# Shaping a minibinder for cyclic pyranopterin monophosphate synthase

The binder covers a largely helical surface of bacterial cyclic pyranopterin monophosphate synthase. Nonpolar side chains run along this patch, bordered by charged residues, glycine-containing loops and a stretch of strand.

Target sequence: MEELTHFNEQGRARMVDVSAKERTQRVARAGGRVLMSPATLELVRTGGIKKGDVLAVAQVAGIMAAKRCWELIPMCHPIQLTGVDVSFSLEEDGIALEASCRCCGETGVEMEAMTAASVAALTIYDMCKAVQRDMVVTDVRLLEKDGGKSGHFVRPEGEGEHGKHAE

Starting binder, 75 residues: SGEGYWRLLEKIKGFVNPDNAELQAAVEEIERRMTAVYAKEQKEEAEGMTEAQEKENLAAYHKLLQEMIAVLQAN

This is the structural model for those sequences.
């Protein structure tokens, strides 16, 4: 039975709120982009970058960054992630990337996903900088979070014809 | 080629929390296998590595990198 220790002025028992002990699955997705010339992009696609496999190295860097987010973002606490992934899409003007993080716990993982996306993007930049100096890391933003008290968030599409809300 | 994979492995080793014994053991196993690929490659280079051997070595490095990523993703 509940270890109620007080009654309020209406005679109802005041319970310790045991629902606060519930741990939930938390998920977050973050995006980012590295803008680059078609020539640099072709080298990435064909394995022509001397430092190695650009996307694989960036994937590792993003995963490691997610696990160490608390070391970089002072107000973040250590979180044991149960899953991390970083994926890429080659576009006409660069590389889009997406980081996803999962945990089972009491805090969200949006900063872990954001940090993973940021560091993966910086790693793409570093891997390619001998070929192109003026790449741009951009569009680092939260795409989705779920499992917390504030409910499900999904970033609205930024393309004009889909600007209005759709359920 | 193999130099890039080795550098990445060294960074991962320094990153892995020694208190996470399961992850540490998995990374050490991949290191052992990568070292074997490197040793094989060095011997073949000394004897005049063929195009087929070069392709095989690159595939082996790539496979080990993919296994490393899976290990890191799984925590």
């Amino acid at each position: 039975m509940e270890e109620l220790t007080h009654f309020n002025e209406q005679g109802r028992a005041r319970m310790v709120d045991v629902s606060a002990k519930e741990r939930t699955q938390r998920v977050a997705r973050a995006g980012g982009r590295v803008l680059m010339s078609p020539a640099t992009l072709e080298l990435v696609r064909t394995g022509g970058i001397k430092k190695g496999d650009v996307l694989a190295v960036a994937q590792v860097a993003g995963i490691m960054a997610a696990k160490r987010c608390w070391e970089l973002i002072p107000m973040c606490h250590p979180i044991q992630l149960t899953g991390v992934d970083v994926s890429f899409s080659l576009e006409e003007d660069g590389i889009a990337l997406e980081a996803s993080c999962r945990c089972c716990g009491e805090t969200g993982v949006e900063m872990e996903a954001m940090t993973a996306a940021s560091v993966a993007a910086l790693t793409i930049y570093d891997m390619c900088k001998a070929v192109q100096r003026d790449m741009v890391v951009t569009d680092v933003r939260l795409l989705e979070k779920d499992g917390g008290k504030s409910g499900h968030f999904v970033r609205p599409e930024g393309e004009g014809e889909h600007g209005k809300h759709a359920e | 080629s193999g130099e890039g994979y080795w550098r990445l492995l060294e960074k991962i080793k320094g990153f892995v929390n020694p208190d996470n014994a399961e992850l540490q053991a998995a990374v050490e196993e991949i290191e052992r296998r990568m070292t074997a690929v490197y040793a094989k490659e060095q011997k073949e280079e000394a004897e005049g590595m063929t195009e087929a051997q070069e392709k095989e070595n690159l595939a082996a490095y790539h496979k080990l990198l993919q296994e490393m990523i899976a290990v890191l993703q799984a925590n």

No assay lies behind what follows: the structures and binding outcomes alike are computed predictions. Each step mutates the current lead, meaning the best binder so far, and is compared with it.

## Step 1: H62S

What happens when serine replaces histidine in the binder's third helix?

Prediction: H62S gives a better predicted binder, which becomes the current lead. His62 only grazes target Asp53, whereas Ser62 sits against it and forms a hydrogen bond, a natural role for a hydroxyl beside a carboxylate. Binder Tyr5 also gains a hydrogen bond to that aspartate's backbone, and binder Leu72 settles onto target Val60 and Met64.

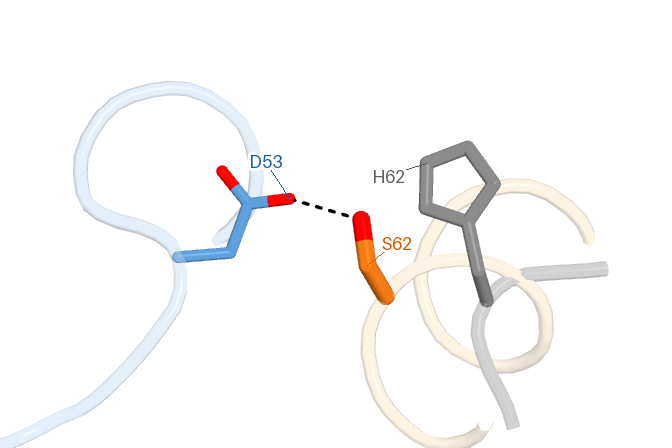
H62S beside Asp53, with the old side chain gray, the new one orange and the target residue blue. Dashes in these pictures mark polar contacts in a single prediction; the text follows the consensus of the predictions, so the two can differ.

## Step 2: Q73W

How does tryptophan fare near the end of that helix?

Prediction: Q73W is a far poorer predicted binder, so glutamine stays. Gln73 rests on target Ile63 and hydrogen-bonds to target Asp85 and the Val84 backbone. The mutant cannot be placed reliably, but a bulky ring probably cannot reproduce those bonds.

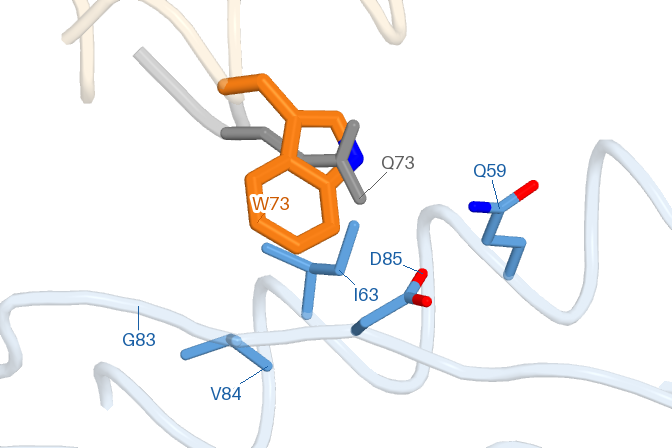
Q73W with target Gln59, Ile63, Val84 and Asp85.

## Step 3: L58F

What does an aromatic ring do earlier in helix 3?

Prediction: L58F makes a far better predicted binder and is carried forward. Leu58 scarcely reaches target Gly47, while Phe58 lies against target Gly47, Gly52 and Asp53. Glycines leave the backbone exposed, which plausibly suits a flat ring. Binder Ser1 also gains a backbone hydrogen bond with target Lys50.

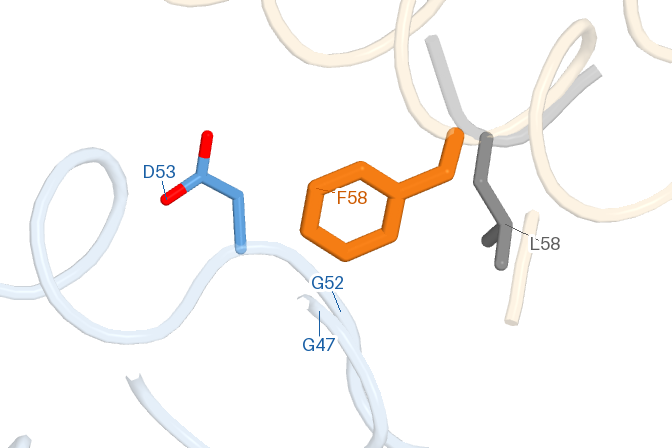
L58F with target Gly47, Gly52 and Asp53.

## Step 4: L72F

And the same exchange at position 72, late in helix 3?

Prediction: With L72F, the design is a far poorer predicted binder, and leucine remains. Leu72 contacts target Val60 and Met64, and its backbone hydrogen-bonds to target Lys67. Phe72 spreads onto target Ile63 and Lys67 but loses that bond, while binder Leu65 leaves target Val57. The ring may shift how the helix sits.

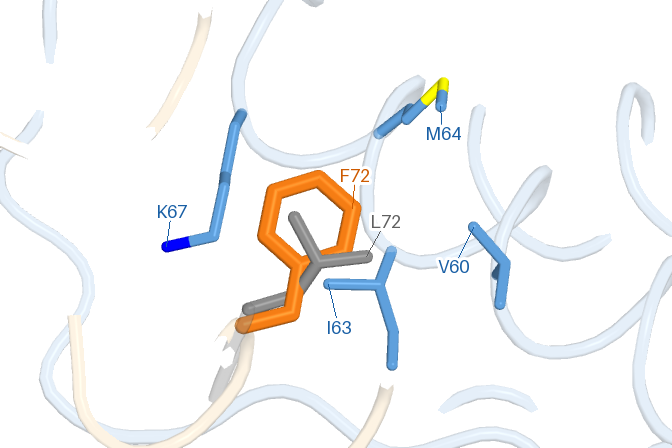
L72F with target Val60, Ile63, Met64 and Lys67.

## Step 5: N75H

Does histidine suit the binder's C-terminal tail?

Prediction: N75H yields a poorer predicted binder and is dropped. Both residues merely brush target Lys67, with histidine also skimming target Gln80. Binder Leu72 gains target Ile63 and binder Ser1 loses its bond to target Lys50, but the tail's own contacts offer no explanation.

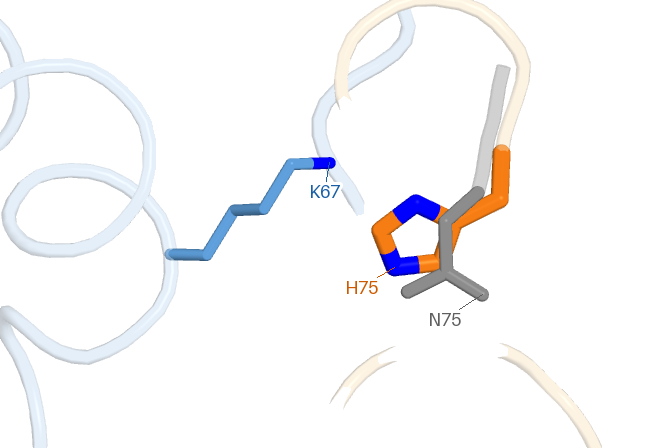
N75H beside target Lys67.

## Step 6: E28A

What follows from removing a charge in helix 2?

Prediction: E28A is a comparable predicted binder, leaving the current lead in place. Neither residue keeps in contact with the target, which probably explains the indifference.

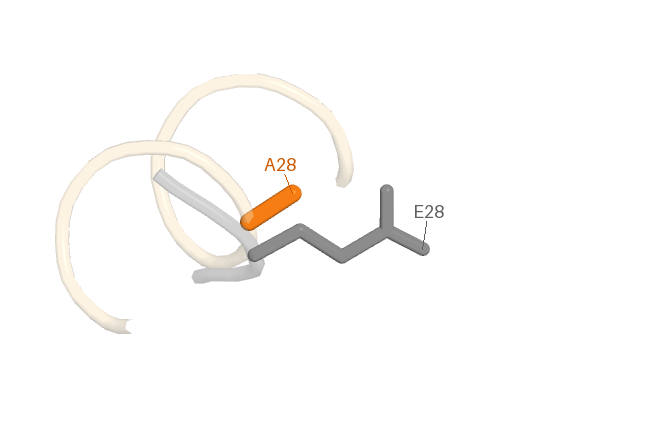
E28A, with no target residue close enough to draw.

## Step 7: S62N

How does an amide compare with the hydroxyl at position 62?

Prediction: A far poorer predicted binder results from S62N, so serine stays. The hydrogen bond to target Asp53 disappears, leaving only a glancing contact. Histidine and asparagine can both donate hydrogen bonds, so serine's advantage probably lies in its size and geometry.

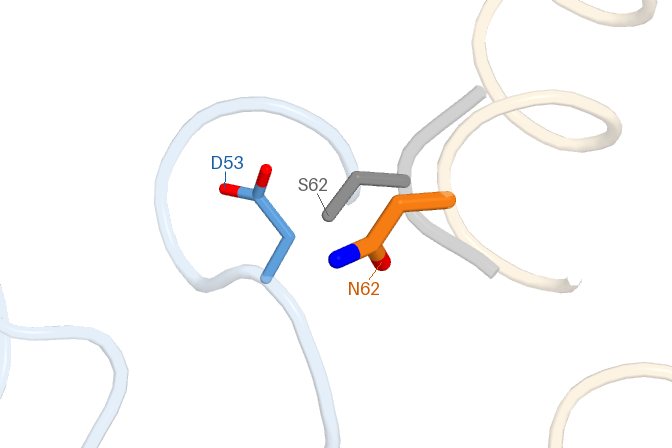
S62N beside target Asp53.

## Step 8: I12F and N75D

What comes of pairing a ring in helix 1 with an acidic tail?

Prediction: Together, I12F and N75D give a better predicted binder, now the current lead. Ile12 only skims target Val60 and Met64, whereas Phe12 rests on that methionine, a common partner for aromatic rings. Asp75 turns a faint contact with target Lys67 into a salt bridge. Binder Tyr5 gains target Gly52, and binder Leu72 trades target Val60 for Ile63. Neither mutation can be credited alone.

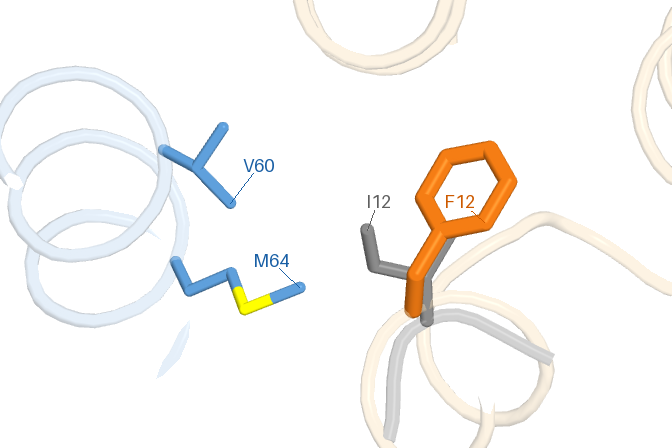
I12F with target Val60 and Met64.

## Step 9: F15V

What if Phe15, in the binder's first helix, shrinks to valine?

Prediction: F15V is about as good a predicted binder and is not adopted. Valine keeps the ring's contacts with target Met64, Lys67 and Arg68, and binder Lys11 now meets that methionine. The salt bridge from binder Asp75 disappears without evident net cost.

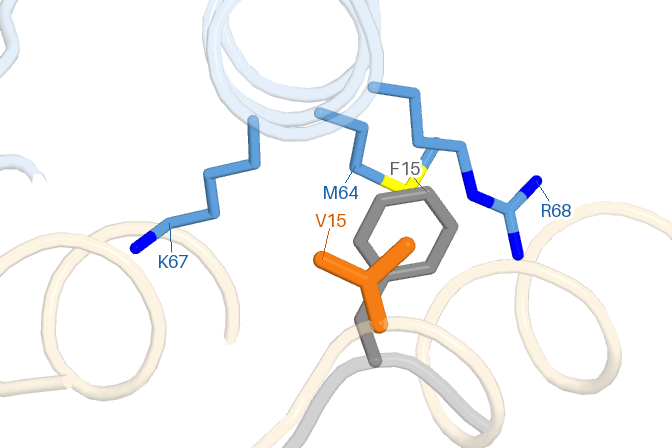
F15V with target Met64, Lys67 and Arg68.

## Step 10: F15L

How does leucine do there?

Prediction: F15L makes neither a better nor a poorer predicted binder, so the current lead stands. Leucine retains target Met64 and Arg68 but not Lys67, and the tail's salt bridge again goes. An aromatic ring seems optional here.

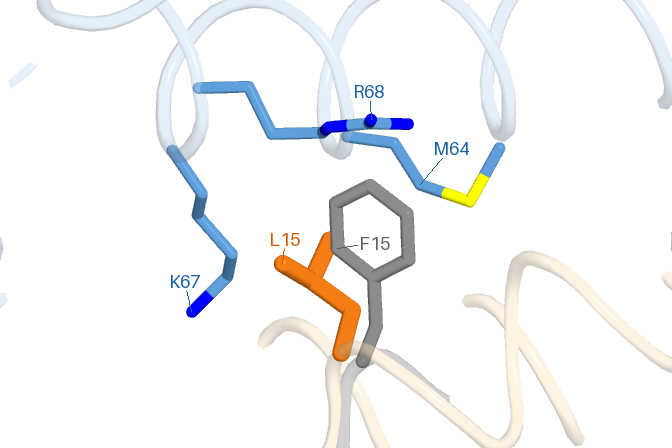
F15L with target Met64, Lys67 and Arg68.

## Step 11: L65I

Does side-chain branching matter at position 65 in helix 3?

Prediction: L65I gives a similar predicted binder and is set aside. Leucine covers target Ala56 and Val57, isoleucine only the alanine. Binder Leu8 also leaves target Val60 and the tail's salt bridge opens, suggesting some latitude in these contacts.

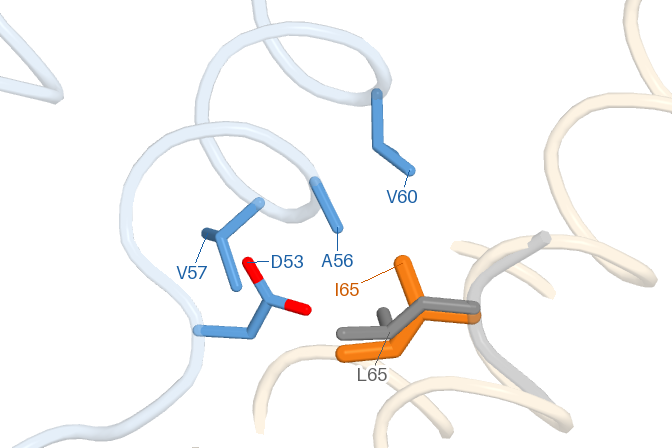
L65I with target Asp53, Ala56, Val57 and Val60.

## Step 12: L72E

What does a negative charge do at position 72?

Prediction: L72E is a far poorer predicted binder and is discarded. Glutamate forms a salt bridge with target Lys67 but gives up leucine's backbone hydrogen bond and its packing against target Ile63 and Met64. Binder Asp75 loses its own bridge, and binder Ser1 its bond to target Lys50. The new charge pair apparently cannot replace a nonpolar fit.

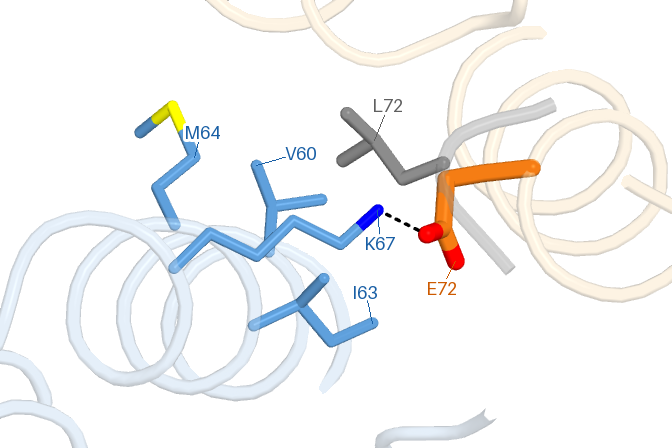
L72E with target Val60, Ile63, Met64 and Lys67.

## Step 13: K11F

Suppose a lysine in helix 1 becomes phenylalanine?

Prediction: K11F produces a far poorer predicted binder, so lysine stays. Either residue hardly reaches target Met64. The tail's salt bridge is lost, but earlier variants tolerate that, so the contacts do not explain the drop.

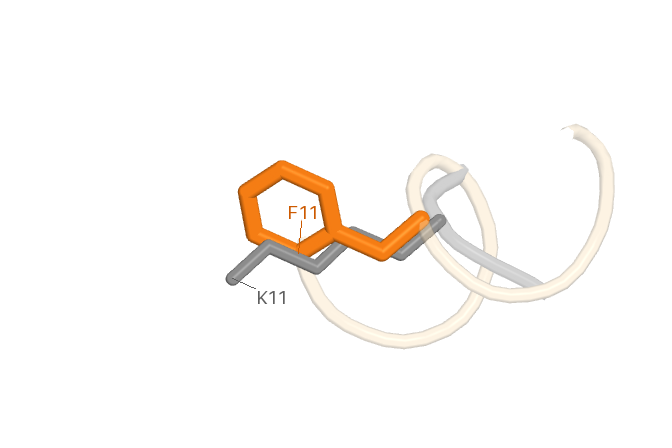
K11F, with no target residue near enough to show.

## Step 14: F15V and A25K

How does valine at position 15 combine with a lysine in helix 2?

Prediction: F15V with A25K is an essentially equivalent predicted binder, and neither mutation is kept. Val15 again preserves the contacts with target Met64, Lys67 and Arg68. Position 25 has no lasting target contact before or after.

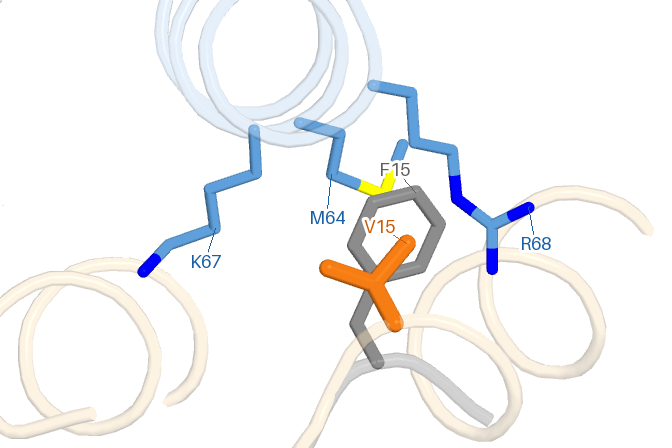
F15V with target Met64, Lys67 and Arg68.

## Step 15: L72F

How does Phe72 fare now that the binder carries Phe12 and Asp75?

Prediction: Here L72F gives a poorer predicted binder, and leucine is retained. The ring contacts target Ile63, Met64 and Lys67, but the backbone hydrogen bond vanishes again. Binder Leu65 and Gln73 lose target Val57 and Ile63, respectively, consistent with a disturbed helix.

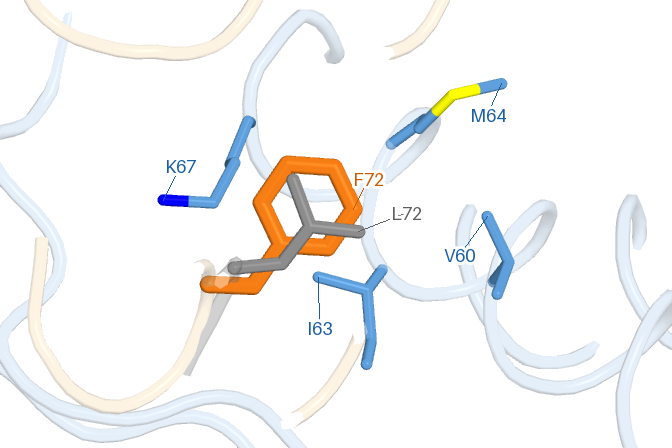
L72F with target Val60, Ile63, Met64 and Lys67.

## Step 16: F15E

What about an acid at position 15?

Prediction: As a predicted binder, F15E is about level with the current lead, which stands. Glutamate leaves target Lys67 but still lies against target Met64 and Arg68, adding a salt bridge to the arginine. That pairing may offset the lost ring.

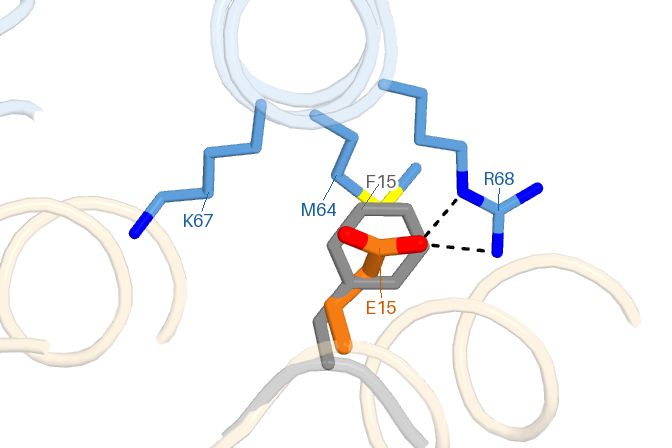
F15E with target Met64, Lys67 and Arg68.

## Step 17: L72Y

Does tyrosine suit position 72?

Prediction: L72Y makes a far poorer predicted binder and is not kept. Tyrosine preserves leucine's contacts, including the backbone hydrogen bond, and adds target Val60. Meanwhile binder Tyr5 loses target Gly52, and binder Leu65 loses target Val57. Bulk therefore seems a likelier common problem for rings here than loss of that bond.

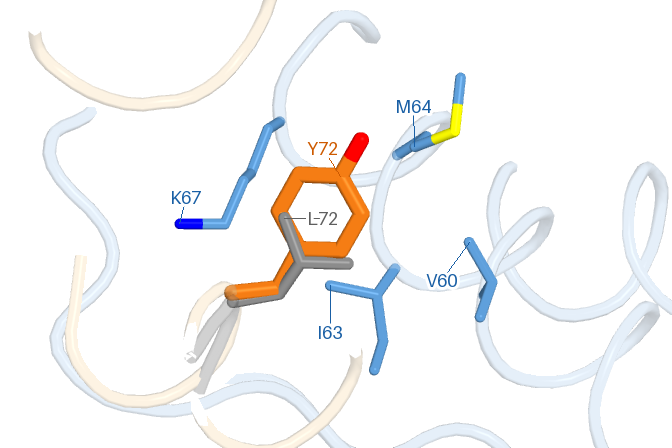
L72Y with target Val60, Ile63, Met64 and Lys67.

## The resulting design

The best variant carries H62S, L58F, I12F and N75D. It is a far better predicted binder than the start, with a confidently modelled interface.

Its sequence: SGEGYWRLLEKFKGFVNPDNAELQAAVEEIERRMTAVYAKEQKEEAEGMTEAQEKENFAAYSKLLQEMIAVLQAD

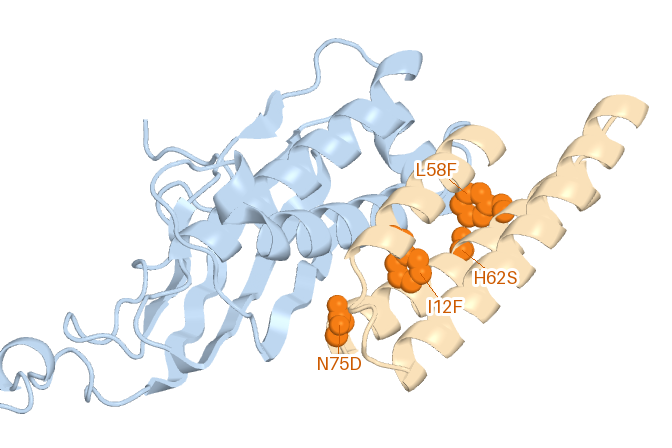
The whole complex, with the target pale blue, the binder pale orange and side chains that differ from the start as orange spheres.

## What this target wants

The predictions favor a third helix closely matched to the surface: aromatic Phe58 on the target's glycine-containing loop, small Ser62 bonding to target Asp53, and Gln73 bonding to target Val84 and Asp85. Between them, the binder's aliphatic Leu65, Ile69 and Leu72 cover the target's nonpolar helical face.

From helix 1, binder Tyr5 bonds to the backbone of target Asp53, and binder Leu8 meets target Val60. Phe12 against target Met64 and Asp75 beside target Lys67 are favored as a pair, although the salt bridge appears dispensable. Binder position 15 accepts phenylalanine, valine, leucine or glutamate, and position 65 accepts isoleucine.

The predictions argue against phenylalanine, tyrosine or glutamate at binder position 72, histidine or asparagine at 62, tryptophan at 73, phenylalanine at 11 and histidine at 75.